# Designing a minibinder for a cnidarian WSC domain-containing protein

A tryptophan in a surface loop was the landmark of the site on this target, a WSC domain-containing protein from Cnidaria. Neighbouring loops added further aromatic and charged side chains. All structures and binding effects described here were computed, not measured.

Target sequence: MRIEDLSVGVEYNSLGCFKDGTPQALPLLLKSFRGNIDWTDMTKIVRACAEIAKERGLPVFGIQYYGECWSGLDAENTYNKYGPSGNCWNGVGKEKTNYVYKI

Starting binder, 94 residues: NKVSEKQADEVRNEVNKILKKNKSLLSPKIYKKLIQVVKIARELAADEEDPAKFMLEAIGDFLNYLKKQGASEDENKVLDEIKDKLDELAEKYQ

The two are predicted to dock like this:
């Protein structure tokens, strides 16, 4: 494995905090970090999610419920469909809420 | 709910007791992180439907994280003592 290909090259920007609903705005679960969270540095989860999303060719991803990494094939057009929210914390969404990023 | 809020306080207090009792068995960095995570978990729990359940899960998540990062034999004994207390409290609250 080439560490230089994965290490720090993934750049992304915040799109903000958004409500989720049914059907989900970002319906593809890429990975859950629940059960293994460093609560003192949430950027670890965000970076890990970004790396997975980039590897899968998915330019938009979001974090829900502190540690769930979500995306979708049409996420660039759907991430904000339920409107903005304040129910996020430290760069991740709380329950039923996505904090969304774009690579 | 008031019952679950008191239980969240009990989780915090019991875990802090274990941390303070075993401070000498933990590196200063790990001790500080554990104290910080207990505080963070309690603050977040206030926004949860079941604060006690959130406390148990959040602290458990961090214990698992620390074990995966590698801990000394002494540190693992402290992490295991905390896990045993969390399991005890979870059963008590059922």
């Amino acid at each position: 494995m080439r560490i230089e290909d994965l290490s720090v090259g993934v750049e992304y920007n915040s799109l903000g905090c958004f409500k989720d609903g049914t059907p989900q705005a970002l319906p593809l679960l890429l990975k859950s970090f629940r059960g293994n969270i460093d609560w003192t540095d949430m950027t670890k989860i965000v970076r890990a999610c970004a790396e997975i999303a980039k590897e899968r060719g998915l330019p938009v991803f979001g974090i829900q419920y502190y540690g769930e990494c979500w995306s979708g094939l049409d996420a660039e057009n759907t991430y904000n469909k339920y409107g903005p929210s304040g129910n996020c914390w430290n760069g991740v969404g709380k329950e039923k809420t996505n904090y969304v990023y774009k690579i | 709910n008031k019952v679950s809020e008191k239980q969240a306080d009990e989780v915090r207090n019991e875990v802090n007791k274990i941390l303070k009792k075993n401070k000498s068995l933990l590196s200063p960095k790990i001790y500080k992180k554990l104290i910080q995570v207990v505080k963070i978990a309690r603050e977040l729990a206030a926004d949860e439907e079941d604060p006690a359940k959130f406390m148990l899960e959040a602290i458990g998540d961090f214990l698992n994280y620390l074990k995966k990062q590698g801990a000394s034999e002494d540190e693992n004994k402290v992490l295991d003592e905390i896990k045993d207390k969390l399991d005890e409290l979870a059963e008590k609250y059922q």

The binder met that tryptophan, Trp39, with helices 2 and 3. Each candidate carried mutations in the binder and was compared with the template, the best design up to that point.

## 1. Gln36Phe + Leu44His + Asp61Glu

Gln36 touched target Thr40, and Leu44 lay against target Trp39, Tyr66 and Trp89. Asp61 hydrogen-bonded to the backbone of target Gly35. The candidate was far inferior by the score, with no reliable placement on the target. A polar ring among the aromatics or a longer acid at the backbone may have fitted poorly.

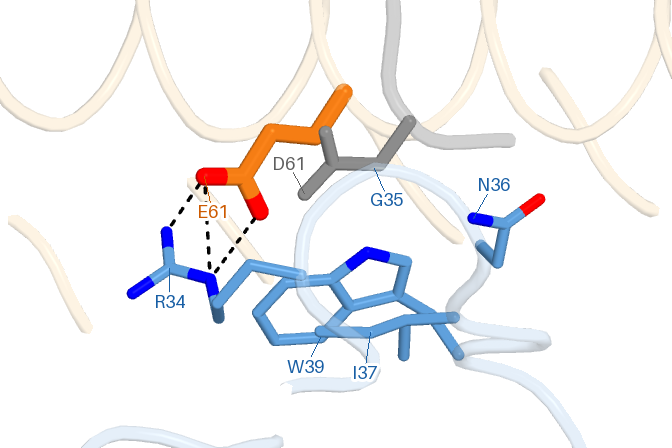
Asp61Glu near target Gly35, Ile37 and Trp39, with the old side chain gray, the new one orange and target residues blue. Dashes in these pictures mark polar contacts in a single prediction; some don't hold up in repeat predictions, and the text doesn't count them.

## 2. Asp47Glu + Asp61Thr

Asp47, in helix 2, formed a salt bridge with target Lys94, while Asp61, in helix 3, rested on target Gly35 and Ile37. This pair came out far behind in the prediction, and its pose was uncertain. Glutamate kept the charge at 47, so losing the carboxylate at 61 was perhaps the likelier cause.

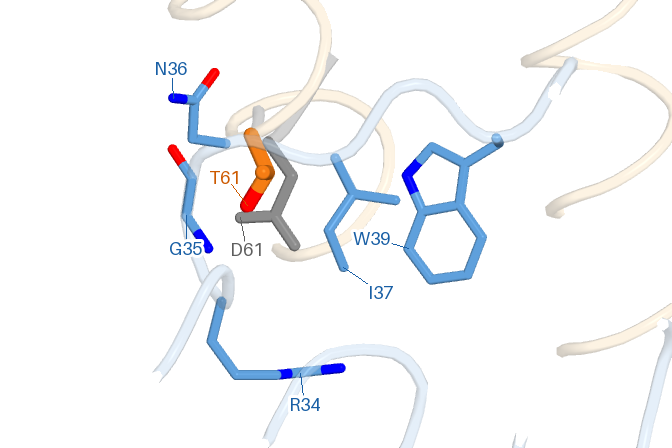
Asp61Thr laid onto the template's pose, beside target Arg34 through Ile37 and Trp39.

## 3. Leu44Tyr + Lys68Gln

Leu44 occupied the target's aromatic patch, and Lys68, on helix 3, touched target Asn36. By the score, the candidate was much inferior. No dependable complex emerged, possibly because tyrosine's rigid ring could not sit as leucine had.

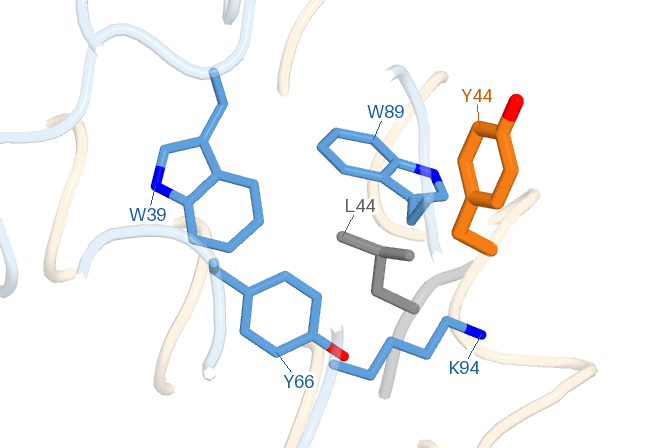
Leu44Tyr among target Trp39, Tyr66, Trp89 and Lys94.

## 4. Phe54Leu + Phe62Met

Both phenylalanines, in helix 3, contacted target Trp39; Phe54 also reached target Tyr66, and Phe62 target Asp38. The candidate came out ahead in the prediction and became the template.

Leu54 kept the same partners, while Met62 lay against target Asp38 and Thr40. Binder Asp61 gained a hydrogen bond to target Trp39, and binder Ala58 lost its backbone bond to that residue. Slimmer hydrophobic side chains may have let the tryptophan settle better, although neither mutation was tested alone.

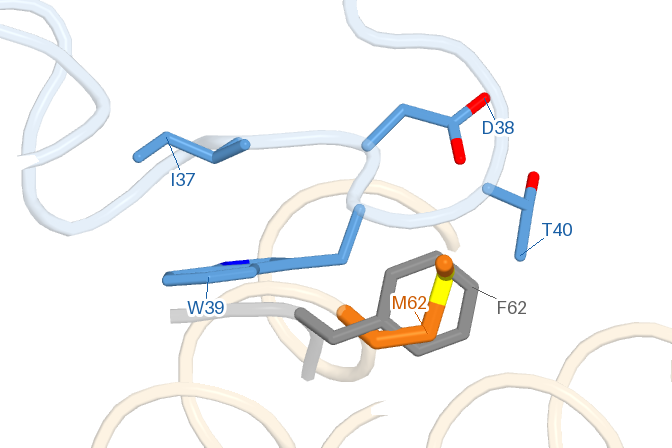
Phe62Met beside target Ile37, Asp38, Trp39 and Thr40.

## 5. Leu44Phe + Glu57Ile

Leu44 sat on the target's aromatics, and Glu57, in helix 3, was salt-bridged to target Arg34. The prediction put this candidate far behind. Phe44 kept the aromatic contacts and reached target Lys94, but Ile57 only grazed target Arg34 and Trp39. Losing the charge pair plausibly contributed.

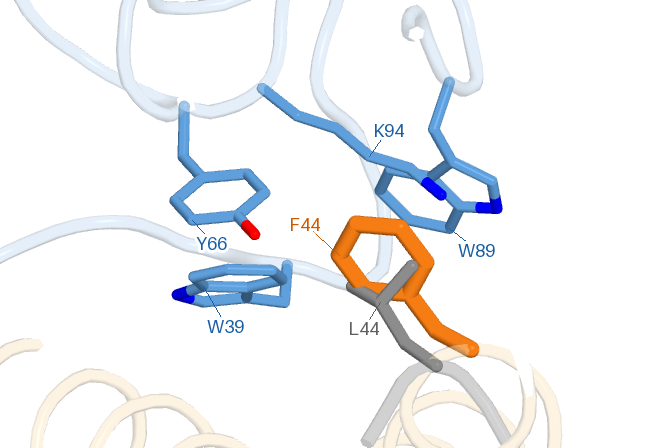
Leu44Phe with target Trp39, Tyr66, Trp89 and Lys94.

## 6. Leu44Asn + Glu57Phe

The same two positions changed, one facing the target's rings and the other its Arg34. The result was greatly inferior by the score. Asn44 hydrogen-bonded to target Lys94 but left target Trp39, as did binder Leu54. Phe57 leaned on target Arg34 and Trp39, which apparently did not make up for the salt bridge and leucine packing.

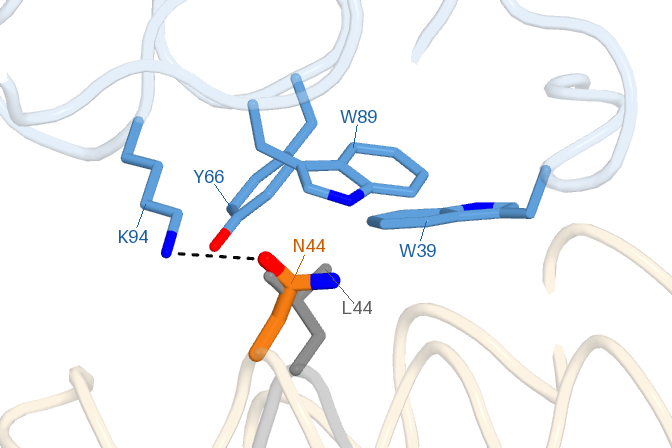
Leu44Asn next to target Trp39, Tyr66, Trp89 and Lys94.

## 7. Lys33Asn + Lys53Phe

Lys33, in helix 2, had a salt bridge to target Asp38 and a hydrogen bond to target Thr40. Lys53, in helix 3, scarcely reached target Tyr65. The candidate fell far behind in the prediction. Both new side chains merely brushed the target, and binder Leu44 and Lys68 lost links to target Tyr66 and Asn36, respectively. Which loss mattered was unclear.

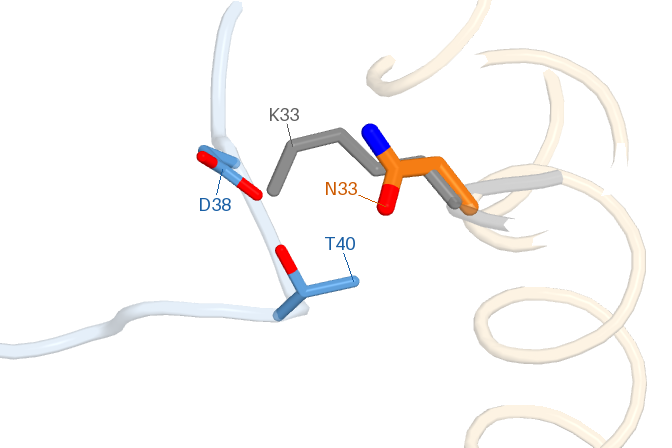
Lys33Asn near target Asp38 and Thr40.

## 8. Glu48Lys + Lys53Ser + Glu57Asn

Glu48, in the loop between helices 2 and 3, hydrogen-bonded to target Tyr66 near the like-charged target Glu95. Lys53 was peripheral, and Glu57 paired with target Arg34. This combination was far inferior by the score.

Lys48 bridged to target Glu95, but lost the tyrosine bond and approached the positive target Lys94. Ser53 and Asn57 made no lasting contact, and binder Leu54 left both its aromatic partners. The new charge pair probably brought less than was lost.

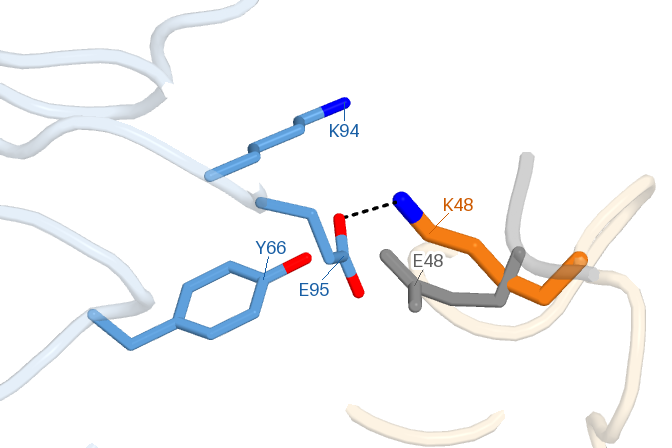
Glu48Lys with target Tyr66, Lys94 and Glu95.

## 9. Glu57Ser + Asp61Asn

These helix 3 acids held the target's Arg34 and its Gly35 backbone and Trp39, respectively. Their replacement came out far behind in the prediction, with no convincing pose. Asparagine is close to aspartate in shape, suggesting that charge mattered at one or both positions.

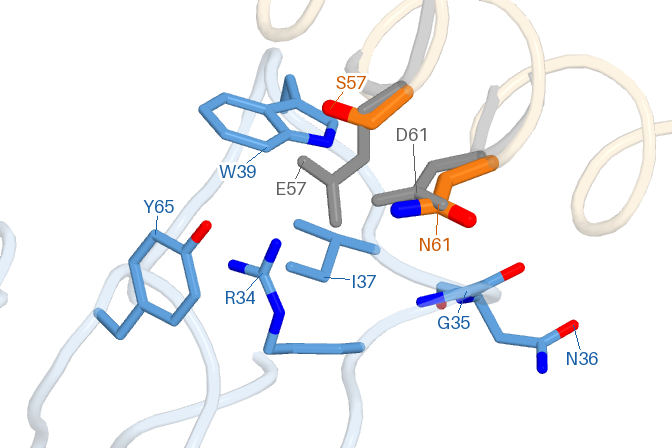
Asp61Asn and Glu57Ser laid onto the template's pose, near target Arg34, Gly35, Trp39 and Tyr65.

## 10. Ile40Met + Glu57Asp + Tyr65Gln

Ile40, in helix 2, touched target Thr40 and Trp89, and Glu57 paired with target Arg34. Binder Tyr65, in helix 3, rested on target Asp38 and hydrogen-bonded to target Lys44. Superior by the score, this candidate became the template.

Met40 spanned target Trp39 and Trp89, and Asp57 preserved the salt bridge. Gln65 hydrogen-bonded to the backbone of target Asn36 and lay along target Ile37 and Asp38. Flexible side chains may have followed the loops more closely, though the credit could not be divided. Binder Lys33 lost its salt bridge and hydrogen bond, so these seemed dispensable here.

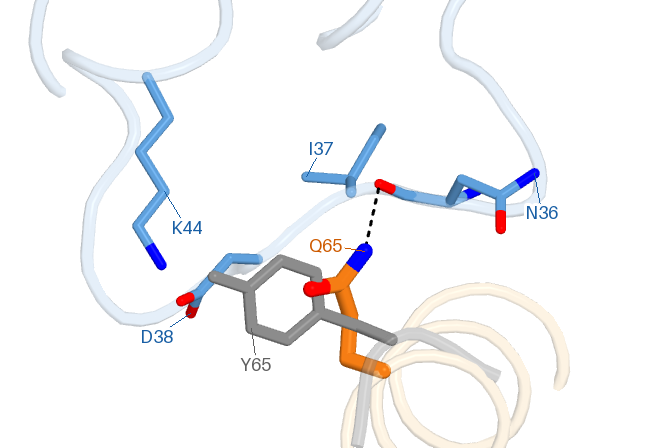
Tyr65Gln beside target Asn36, Ile37, Asp38 and Lys44.

## 11. Glu49Arg + Asp61Ser

Glu49, in the binder's loop, lay near the like-charged target Glu95, while Asp61 bonded to target Gly35 and Trp39. The candidate proved much inferior by the score. Arg49 hardly reached the glutamate. Ser61 found the backbone of target Asn36 and Ile37 but, like binder Leu54, lost target Trp39. A small hydroxyl seemed a poor substitute for the carboxylate.

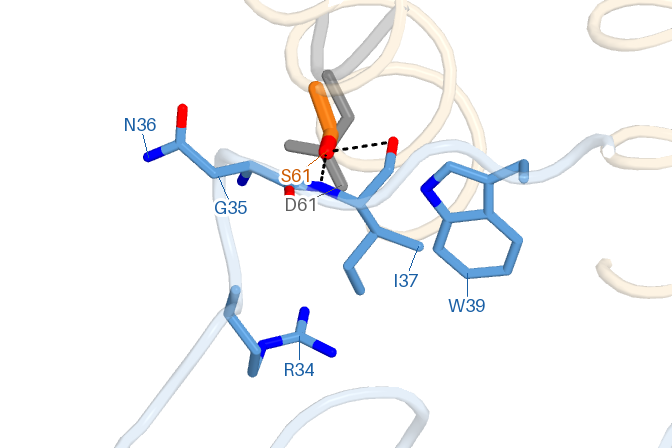
Asp61Ser alongside target Arg34 through Ile37 and Trp39.

## 12. Asn64Val + Gln65Leu

Asn64 and Gln65, neighbours in helix 3, hydrogen-bonded to the backbone of target Gly35 and Asn36, respectively. The candidate came out about level in the prediction, and the template was retained. Val64 only skimmed the loop, and Leu65 rested on target Asp38. Both hydrogen bonds were gone, so neither appeared essential.

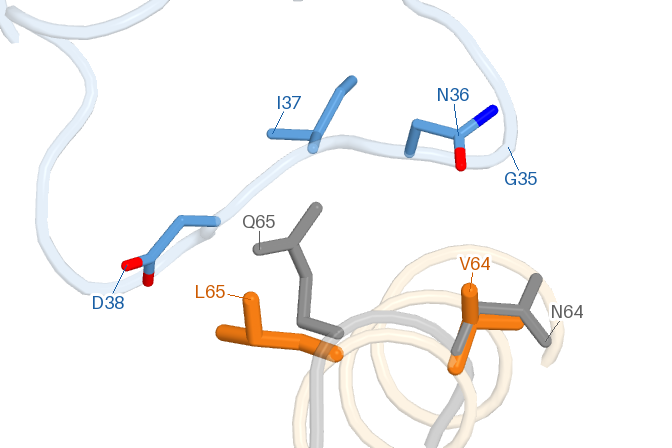
Gln65Leu and Asn64Val along target Gly35 through Asp38.

## 13. Glu48Arg + Ala58Leu + Gln65Asn

Glu48 bonded to target Tyr66, Ala58 in helix 3 lay against target Trp39, and Gln65 followed target Asn36 through Asp38. By the score this candidate was far inferior, and it could not be placed with confidence. Leucine may have crowded the tryptophan, or arginine may have suited the tyrosine and nearby target Lys94 poorly.

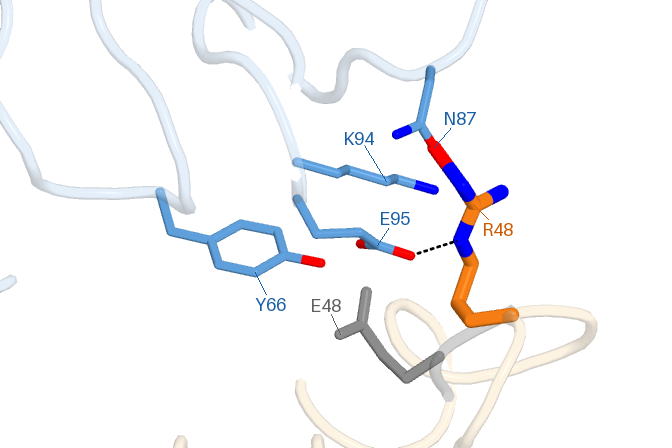
Glu48Arg near target Tyr66, Asn87, Lys94 and Glu95.

## 14. Glu48Phe + Leu54Val

Glu48 and Leu54 both touched target Tyr66, and Leu54 also reached target Trp39. The pair ended far behind in the prediction. Phe48 spread over target Tyr65, Tyr66, Lys94 and Glu95 without the hydrogen bond. Val54 lost the tryptophan and only grazed the tyrosines, so it was probably too short.

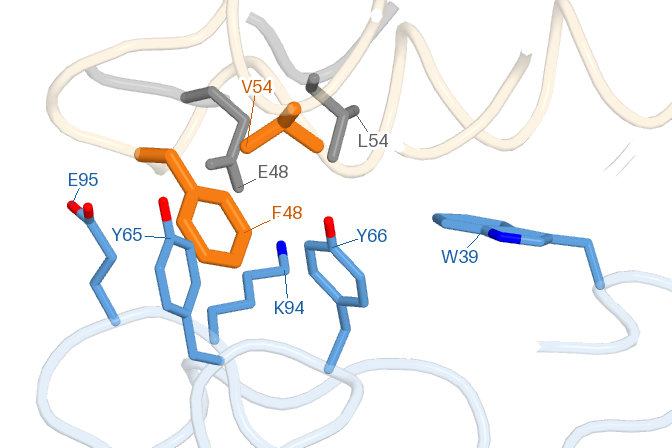
Glu48Phe and Leu54Val among target Trp39, Tyr65, Tyr66, Lys94 and Glu95.

## 15. Met40Lys + Ala58Pro + Asp61Glu

Met40, Ala58 and Asp61 all contacted target Trp39. Changing them together gave a candidate greatly inferior by the score, with no trustworthy pose. A charge between the target's tryptophans, a proline within helix 3 or the longer acid could each have been responsible.

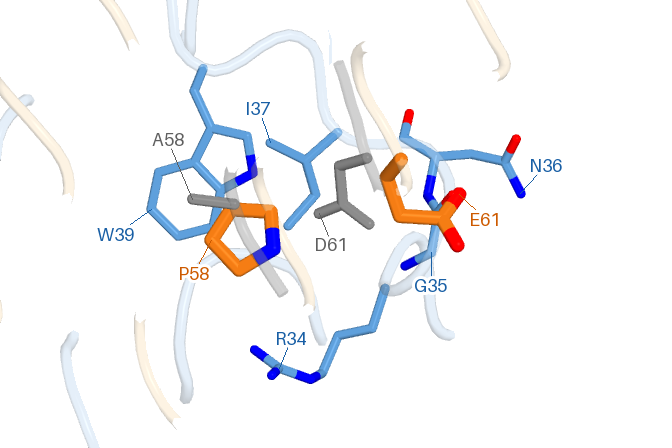
Asp61Glu and Ala58Pro laid onto the template's pose, beside target Gly35, Ile37 and Trp39.

## 16. Leu54Phe + Gln65Tyr

Leu54 touched target Trp39 and Tyr66, and Gln65 bonded to the target Asn36 backbone. Restoring both starting residues put the candidate far behind in the prediction.

Phe54 kept the same partners, while binder Tyr65 bonded to target Lys44 instead. Binder Lys33 regained its polar contacts, but Asp61 lost its hydrogen bond to target Trp39, and Leu44 left target Tyr66. One or both rings may have shifted the binder away from its better fit.

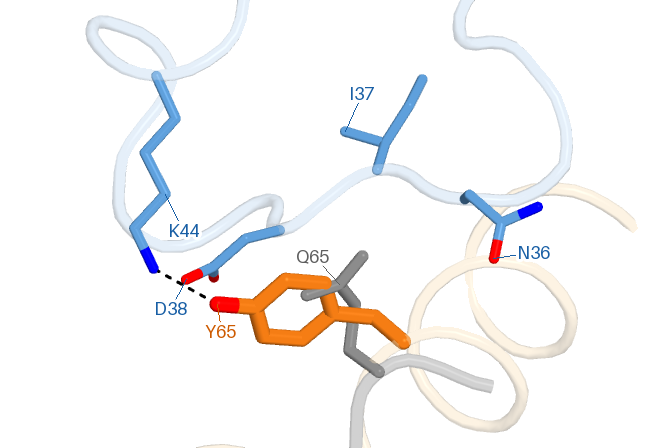
Gln65Tyr with target Asn36, Ile37, Asp38 and Lys44.

## 17. Lys33Pro + Met40Arg + Leu44Phe

On helix 2, Lys33 made only glancing contact with target Thr40, while Met40 and Leu44 covered target Trp39 and Trp89. The candidate was far inferior by the score, and its binding mode was unresolved. Charge and bulk on the aromatic patch were plausible causes, as was proline in the helix.

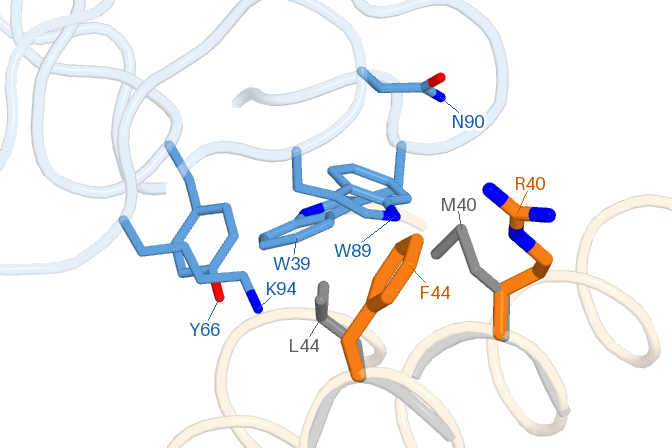
Leu44Phe and Met40Arg laid onto the template's pose, near target Trp39, Tyr66, Trp89 and Lys94.

## The best design

Candidate 10 was the best overall, carrying Ile40Met + Phe54Leu + Glu57Asp + Phe62Met + Tyr65Gln. It came out far ahead of the start in the prediction, with a confidently modelled interface.

Final sequence: NKVSEKQADEVRNEVNKILKKNKSLLSPKIYKKLIQVVKMARELAADEEDPAKLMLDAIGDMLNQLKKQGASEDENKVLDEIKDKLDELAEKYQ

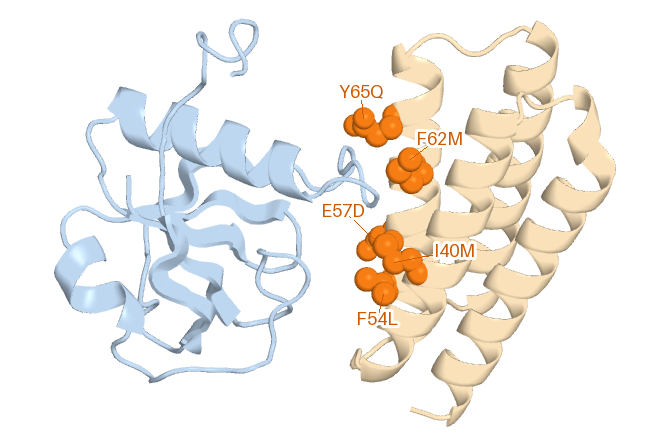
The whole final complex, with the target pale blue, the binder pale orange and side chains that differ from the start as orange spheres.

## What this target wanted from a binder

The predictions favored aliphatic side chains on the target's Trp39, Tyr66 and Trp89: binder Met40, Leu44 and Leu54, with a small Ala58 against Trp39. They also favored Met62 beside target Asp38.

Around this core they favored acids: binder Asp61 at the target's Gly35 backbone and Trp39, Asp57 at its Arg34, and Glu48 at its Tyr66. Binder Asp47 kept a salt bridge to target Lys94. Binder positions 64 and 65 were more tolerant, accepting valine and leucine together.

The predictions disfavored candidates that replaced Leu44, Glu48 or Asp61, removed the acid at 57, or put a positive charge at 40, leucine or proline at 58, or valine at 54. The same went for restoring rings at 54 and 65 together. Every candidate combined mutations, so these preferences for individual positions remained inferences.